Nanobody mutations against a terminase small subunit

The target was the terminase small subunit of an Alphaproteobacteria bacterium, possibly a single domain of it: MTDAAKNNQEIDQELDALATIIKRAERDLADDKMLTIGGLPERTQAVCAKVAEMPVEDGRQYTARLNALISELDTLGKNIASQQQDLLERLTKMDDENPAQNEPEQNGPGQT

The starting binder was a 112-residue nanobody: EVQLVESGGGLVQAGGSLRLSCVASGIGANLNFAAWYRQPPGNERDWVATIMGSFKFYADSVKGRFTVSRDNAKNTLYLQMNSLEPEDTATYYCWDWDNPIWGQGTLVTVSS

The site was a largely helical surface between target P41 and L73, mixing nonpolar residues such as C48, A52, V56, L66 and I70 with polar ones such as Q45, R60 and N67. The binder met it with all three CDR loops and several framework aromatics. Numbering runs sequentially along each chain and follows no antibody scheme. All structures and changes in binding described here came from prediction, not experiment. Each round mutated the baseline, the best design up to that point.

Round 1 changed binder F to I at position 33 in CDR1 and F to A at position 55 in CDR2. F33 had packed against target T63, L66, N67 and I70, and F55 against T44, Q45, C48 and I70. The variant ranked far worse. It had no reliable pose, perhaps because losing both rings removed too much nonpolar surface.

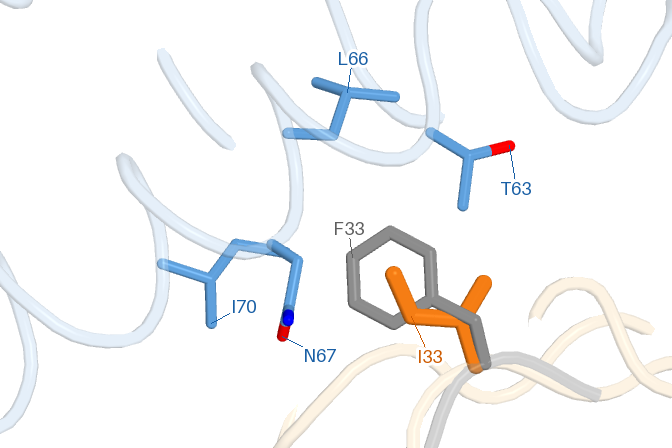
F to I at position 33, overlaid on the earlier pose by target T63, L66, N67 and I70, with old side chains gray, new ones orange and target residues blue. These views use one predicted model apiece and draw its polar contacts as dashes; the text follows the consensus of the predictions, so the two can differ.

Round 2 paired F to L at position 33 with W to Y at position 97 in CDR3, where the tryptophan had lain against target V51, A52, G59 and R60. This ranked far better and became the baseline. In a shifted pose, L33 met target C48, L66 and I70. Y97 packed on C48 and A52, hydrogen-bonded to the C48 backbone, and used its own backbone to bond with T63. The smaller side chains may have let the binder settle more closely, though neither was tested alone.

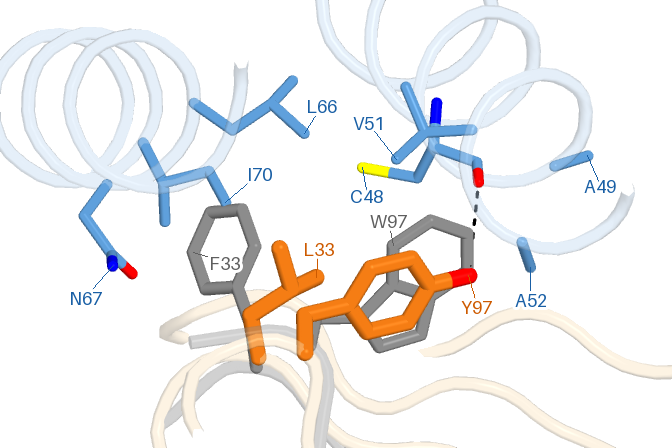
W to Y at position 97 and F to L at position 33 near target C48, A52, L66 and I70, with the old binder overlaid on the new pose.

Round 3 made F to L at position 57 in CDR2 and Y to F at position 97. F57 had touched target P41, E42 and Q45, while Y97 held its bond to C48. The ranking was about level, and the baseline stayed. L57 still reached P41 and E42, F97 kept its packing without the C48 bond, and binder T50 gained a hydrogen bond to Q45. The tyrosine hydroxyl therefore looked dispensable, unless other changes compensated.

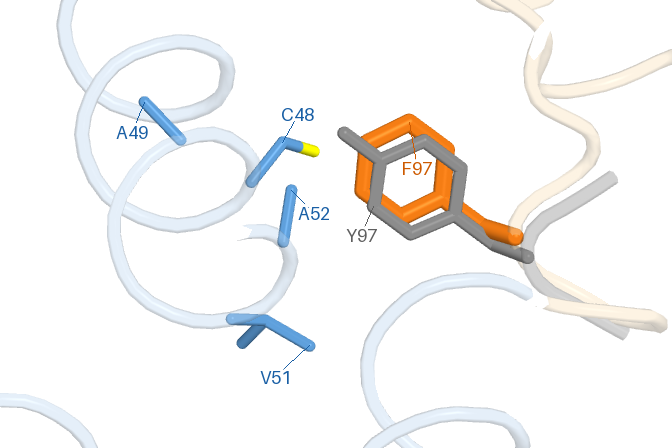
Y to F at position 97 beside target C48, A49, V51 and A52.

Round 4 introduced M to R at position 52 in CDR2 and P to G at position 100 in CDR3. M52 had rested on target P41, T44, Q45 and I70, and P100 on V56 and R60. The pair ranked far worse. No dependable complex emerged, so contacts could not explain the drop.

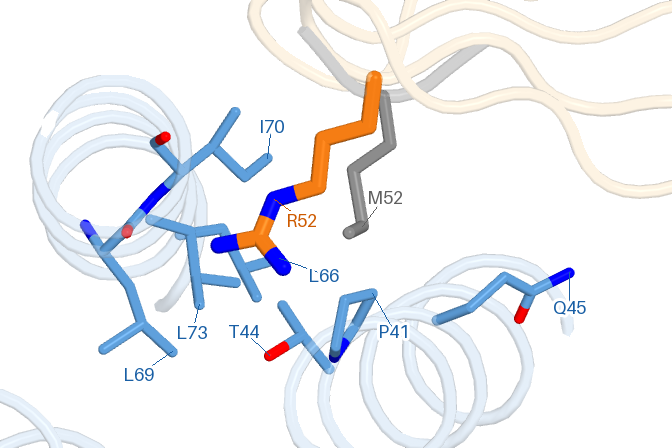
M to R at position 52, overlaid on the earlier pose near target P41, T44, Q45 and I70.

In round 5, M to L at position 52 came with F to Y at position 57, both replacing residues that touched target P41 and Q45. Conservative as they were, they ranked far worse. The pose was uncertain; branched leucine may have fitted less easily than flexible methionine, but the added hydroxyl could also have contributed.

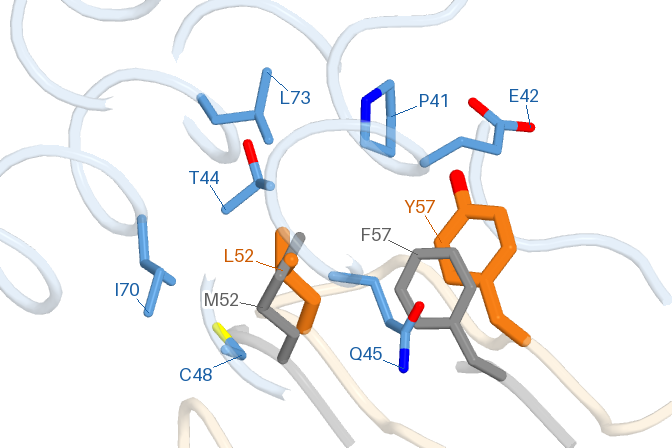
M to L at position 52 and F to Y at position 57 near target P41, E42, T44 and Q45.

Round 6 tried F to K at position 57, next to target E42, and P to I at position 100, over V56 and R60. It ranked worse. K57 formed a salt bridge with E42 and I100 additionally reached G59, but binder Y97 and D98 lost hold of target T63. Disturbing CDR3 may have cost more than the charge pair returned.

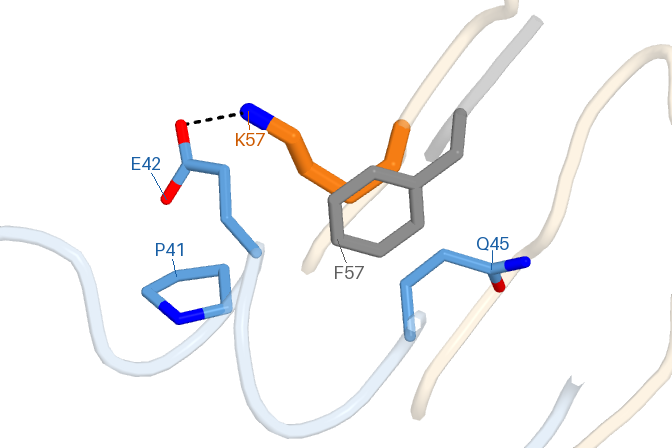
F to K at position 57 beside target P41, E42 and Q45.

Round 7 combined L to R at position 33 with M to A at position 52. The leucine had packed on target C48, L66 and I70, and the methionine had shared I70. The result ranked far worse, without a trustworthy pose. Placing a charge on this nonpolar patch while trimming its neighbour was a plausible cause.

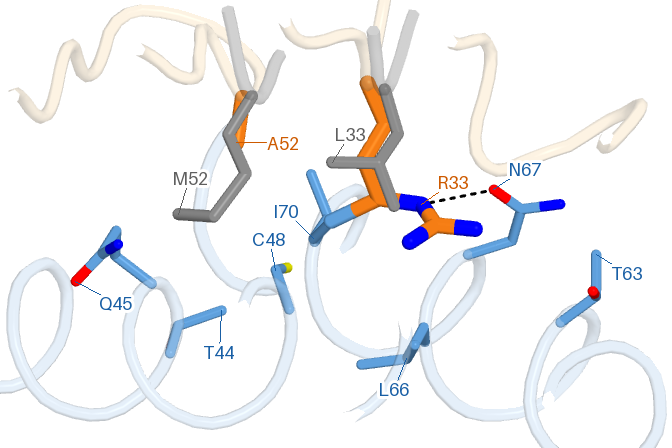
L to R at position 33 and M to A at position 52 near target T44, C48, L66 and I70.

Round 8 made M to D at position 52 and F to I at position 55. M52 had covered target P41, T44, Q45 and I70, and F55 had leaned on I37, P41 and L73. This ranked far worse, and the binder could not be placed with confidence. A short acid and a missing ring probably left that surface poorly covered.

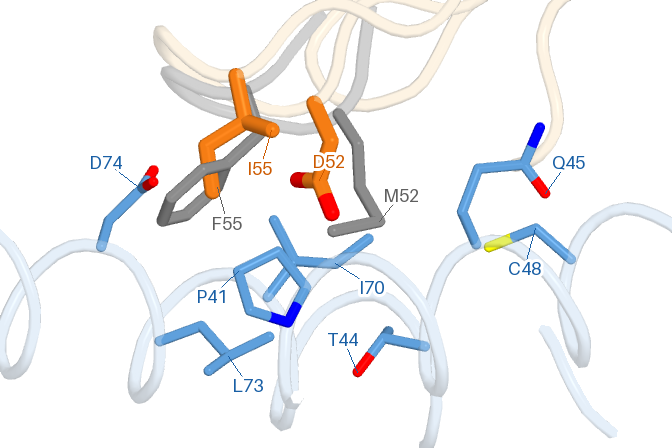
M to D at position 52 and F to I at position 55, overlaid on the earlier pose near target P41, I70 and L73.

Round 9 brought L to W at position 33, against target C48, L66 and I70, and P to G at position 100, against V56 and R60. The design ranked worse. W33 touched T63 and L66, G100 only grazed R60, and binder M52 left P41, T44 and Q45 as the pose moved. The bulky indole may have forced a poorer fit.

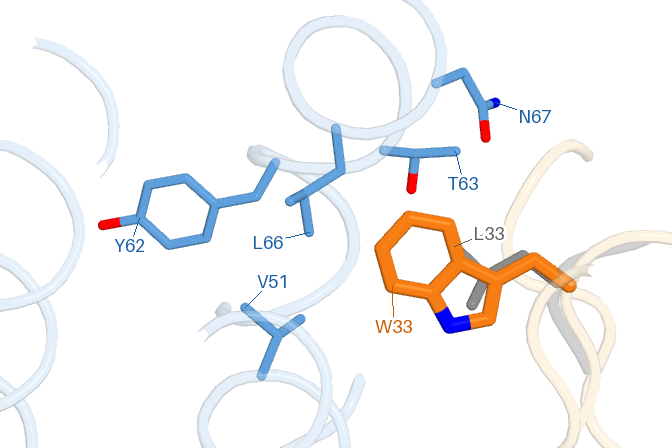
L to W at position 33 near target T63, L66 and N67, with the old binder overlaid on the new pose.

Round 10 joined M to R at position 52 with F to P at position 57, both sites having touched target P41 and Q45. The ranking hardly moved, and the baseline was retained. R52 hydrogen-bonded to target N67 and lay along I70 and S71, P57 touched Q45, and binder N32 also bonded to N67. New polar contacts may have offset lost packing. Compared with round 4, arginine's effect seemed to depend on its partner mutation.

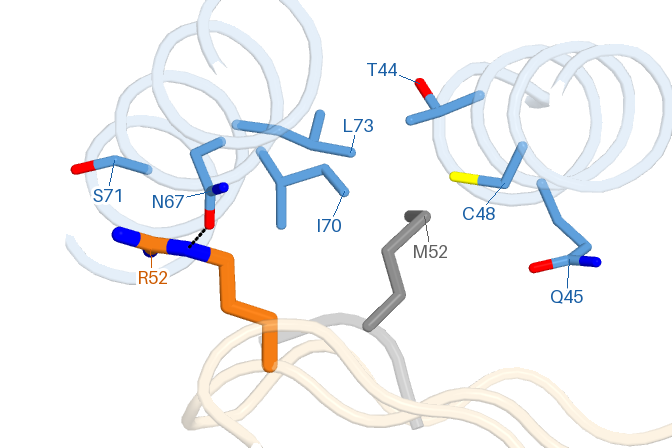
M to R at position 52 near target N67, I70 and S71.

Round 11 changed M to Q at position 52 and F to I at position 55, replacing side chains that together spanned target I37, P41, T44, Q45, I70 and L73. The variant ranked far worse and gave no credible pose. Since neutral glutamine fared like aspartate in round 8, suspicion fell on the shared loss of F55, though losing methionine was also common to both.

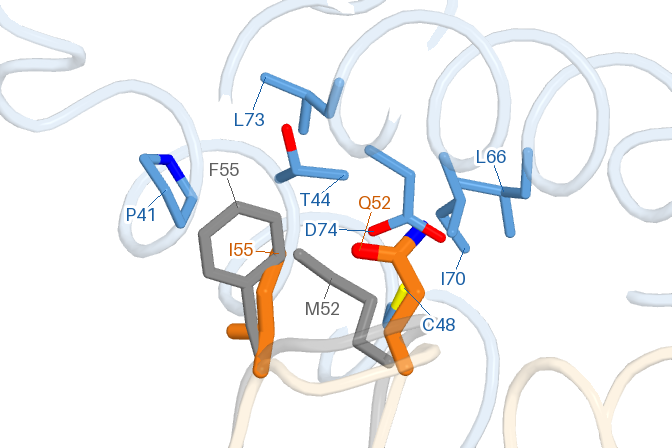
M to Q at position 52 and F to I at position 55, overlaid on the earlier pose near target P41, T44, I70 and L73.

Round 12 made T to N at position 50 in CDR2 and D to S at position 98 in CDR3. T50 had only brushed target Q45, while D98 had packed on T63 and hydrogen-bonded to N67. This ranked worse. N50 remained marginal and S98 kept the N67 bond, but the T63 contact disappeared, as did binder Y97's bond to C48. Aspartate may have helped seat the loop.

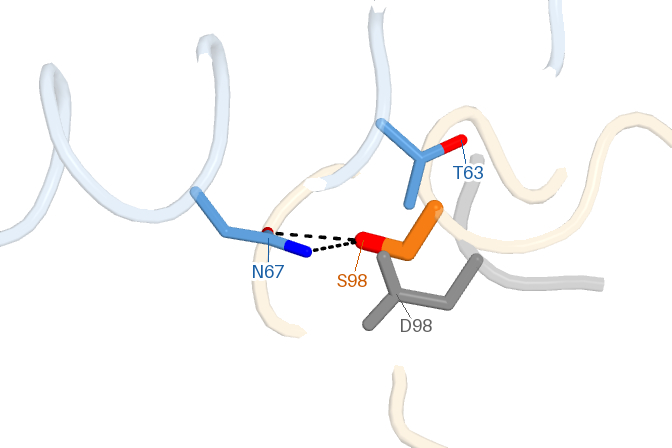
D to S at position 98 beside target T63 and N67.

Round 13 paired G to D at position 53 in CDR2, barely in reach of target I70 and D74, with P to L at position 100, on V56 and R60. The pair ranked worse. D53 packed on I70 but sat close to the like charge of D74. L100 spread onto G59 and T63, while binder Y97 and D98 lost T63, as in round 6. Repulsion and loop crowding were both possible causes.

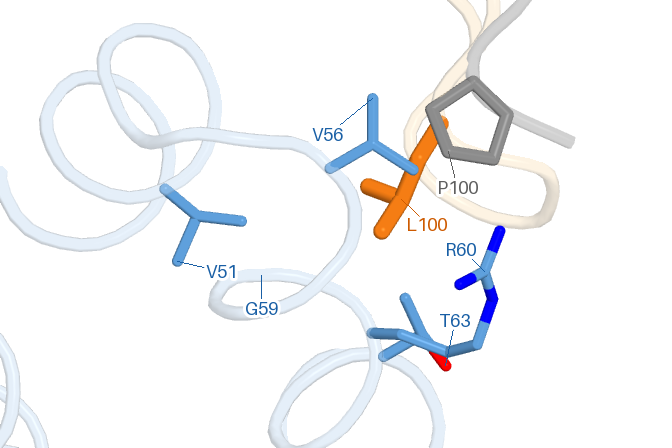
P to L at position 100 near target V56, G59, R60 and T63.

Round 14 combined F to V at position 57, which had touched target P41, E42 and Q45, with P to G at position 100, which had touched V56 and R60. It ranked better, and both mutations entered the baseline. The pose shifted, putting V57 on C48 and A49 and leaving G100 skimming R60. Binder L33 moved to T63 and N67, and N32 hydrogen-bonded to N67. Smaller side chains may have allowed this reseating, although rounds 4 and 9 showed that G100 did not guarantee a gain.

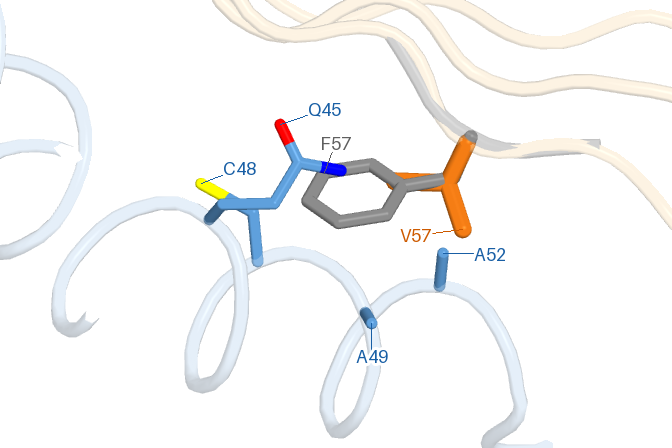
F to V at position 57 near target Q45, C48 and A49, with the old binder overlaid on the new pose.

Round 15 introduced N to H at position 32 in CDR1 and F to Q at position 55. N32 had bonded to target N67, and F55 had covered P41, T44, Q45, C48 and L73. This ranked far worse. H32 scarcely reached N67, and Q55 touched T44, C48 and I70 but missed P41, Q45 and L73. Losing both a hydrogen bond and broad aromatic packing likely explained it.

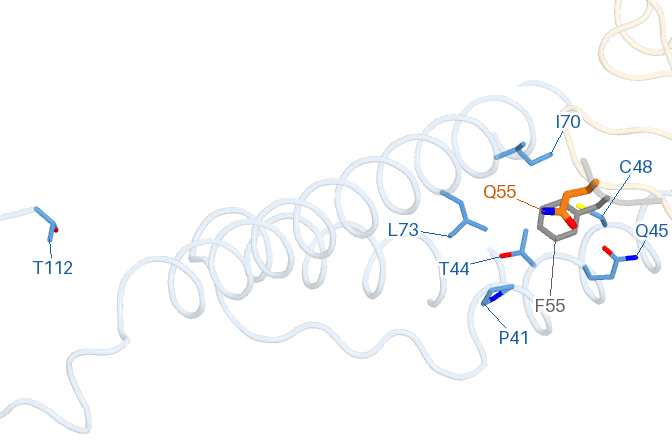
F to Q at position 55 near target P41, T44, C48, I70 and L73.

Round 16 took N to H at position 32, the partner of target N67, with M to V at position 52, which had packed on C48, V51 and L66. The variant ranked worse. H32 made no stable contact, V52 touched C48 and I70, and binder D98 lost T63. Histidine apparently could not replace the asparagine bond, and valine may have been too short.

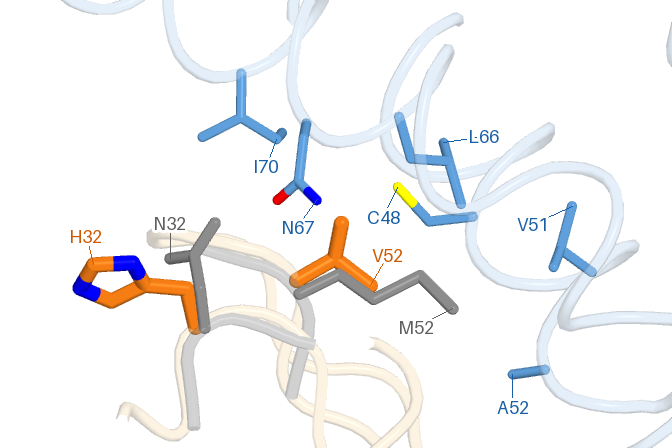
M to V at position 52 and N to H at position 32 near target C48, V51, L66 and N67.

The best design came from round 14 and carried L33, V57, Y97 and G100. It ranked far better than the start, with a confidently predicted interface: EVQLVESGGGLVQAGGSLRLSCVASGIGANLNLAAWYRQPPGNERDWVATIMGSFKVYADSVKGRFTVSRDNAKNTLYLQMNSLEPEDTATYYCWDYDNGIWGQGTLVTVSS

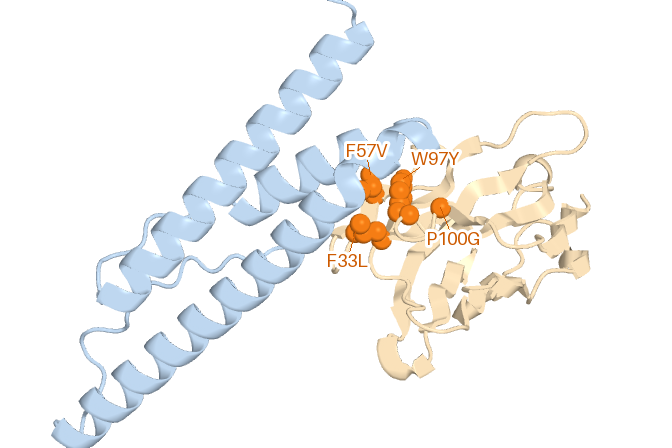
The final complex, with the target pale blue, the binder pale orange and side chains that differ from the start as orange spheres.

Because mutations came in pairs, preferences at single positions remained inferences. The predictions favored binder F55 spread over target P41, T44, Q45, C48 and L73, flexible M52 against C48, V51 and L66, and compact V57 on C48 and A49. They favored mid-sized leucine at 33, with N32 and D98 hydrogen-bonding to target N67. At 97, tyrosine or probably phenylalanine suited the site, with Y97 finally lying on G59 and R60 and its backbone bonding to R60. Binder Y37, W95 and W102 covered target V56, and W47 covered A52 and E53, though none was varied.

The predictions argued against replacing F55, against histidine at 32, arginine or tryptophan at 33, an acid at 53 beside target D74, and large aliphatic residues at 100. Most replacements of M52 also fared poorly, with arginine tolerated only alongside P57. Overall, they favored well-fitted nonpolar packing backed by hydrogen bonds over added bulk or charge.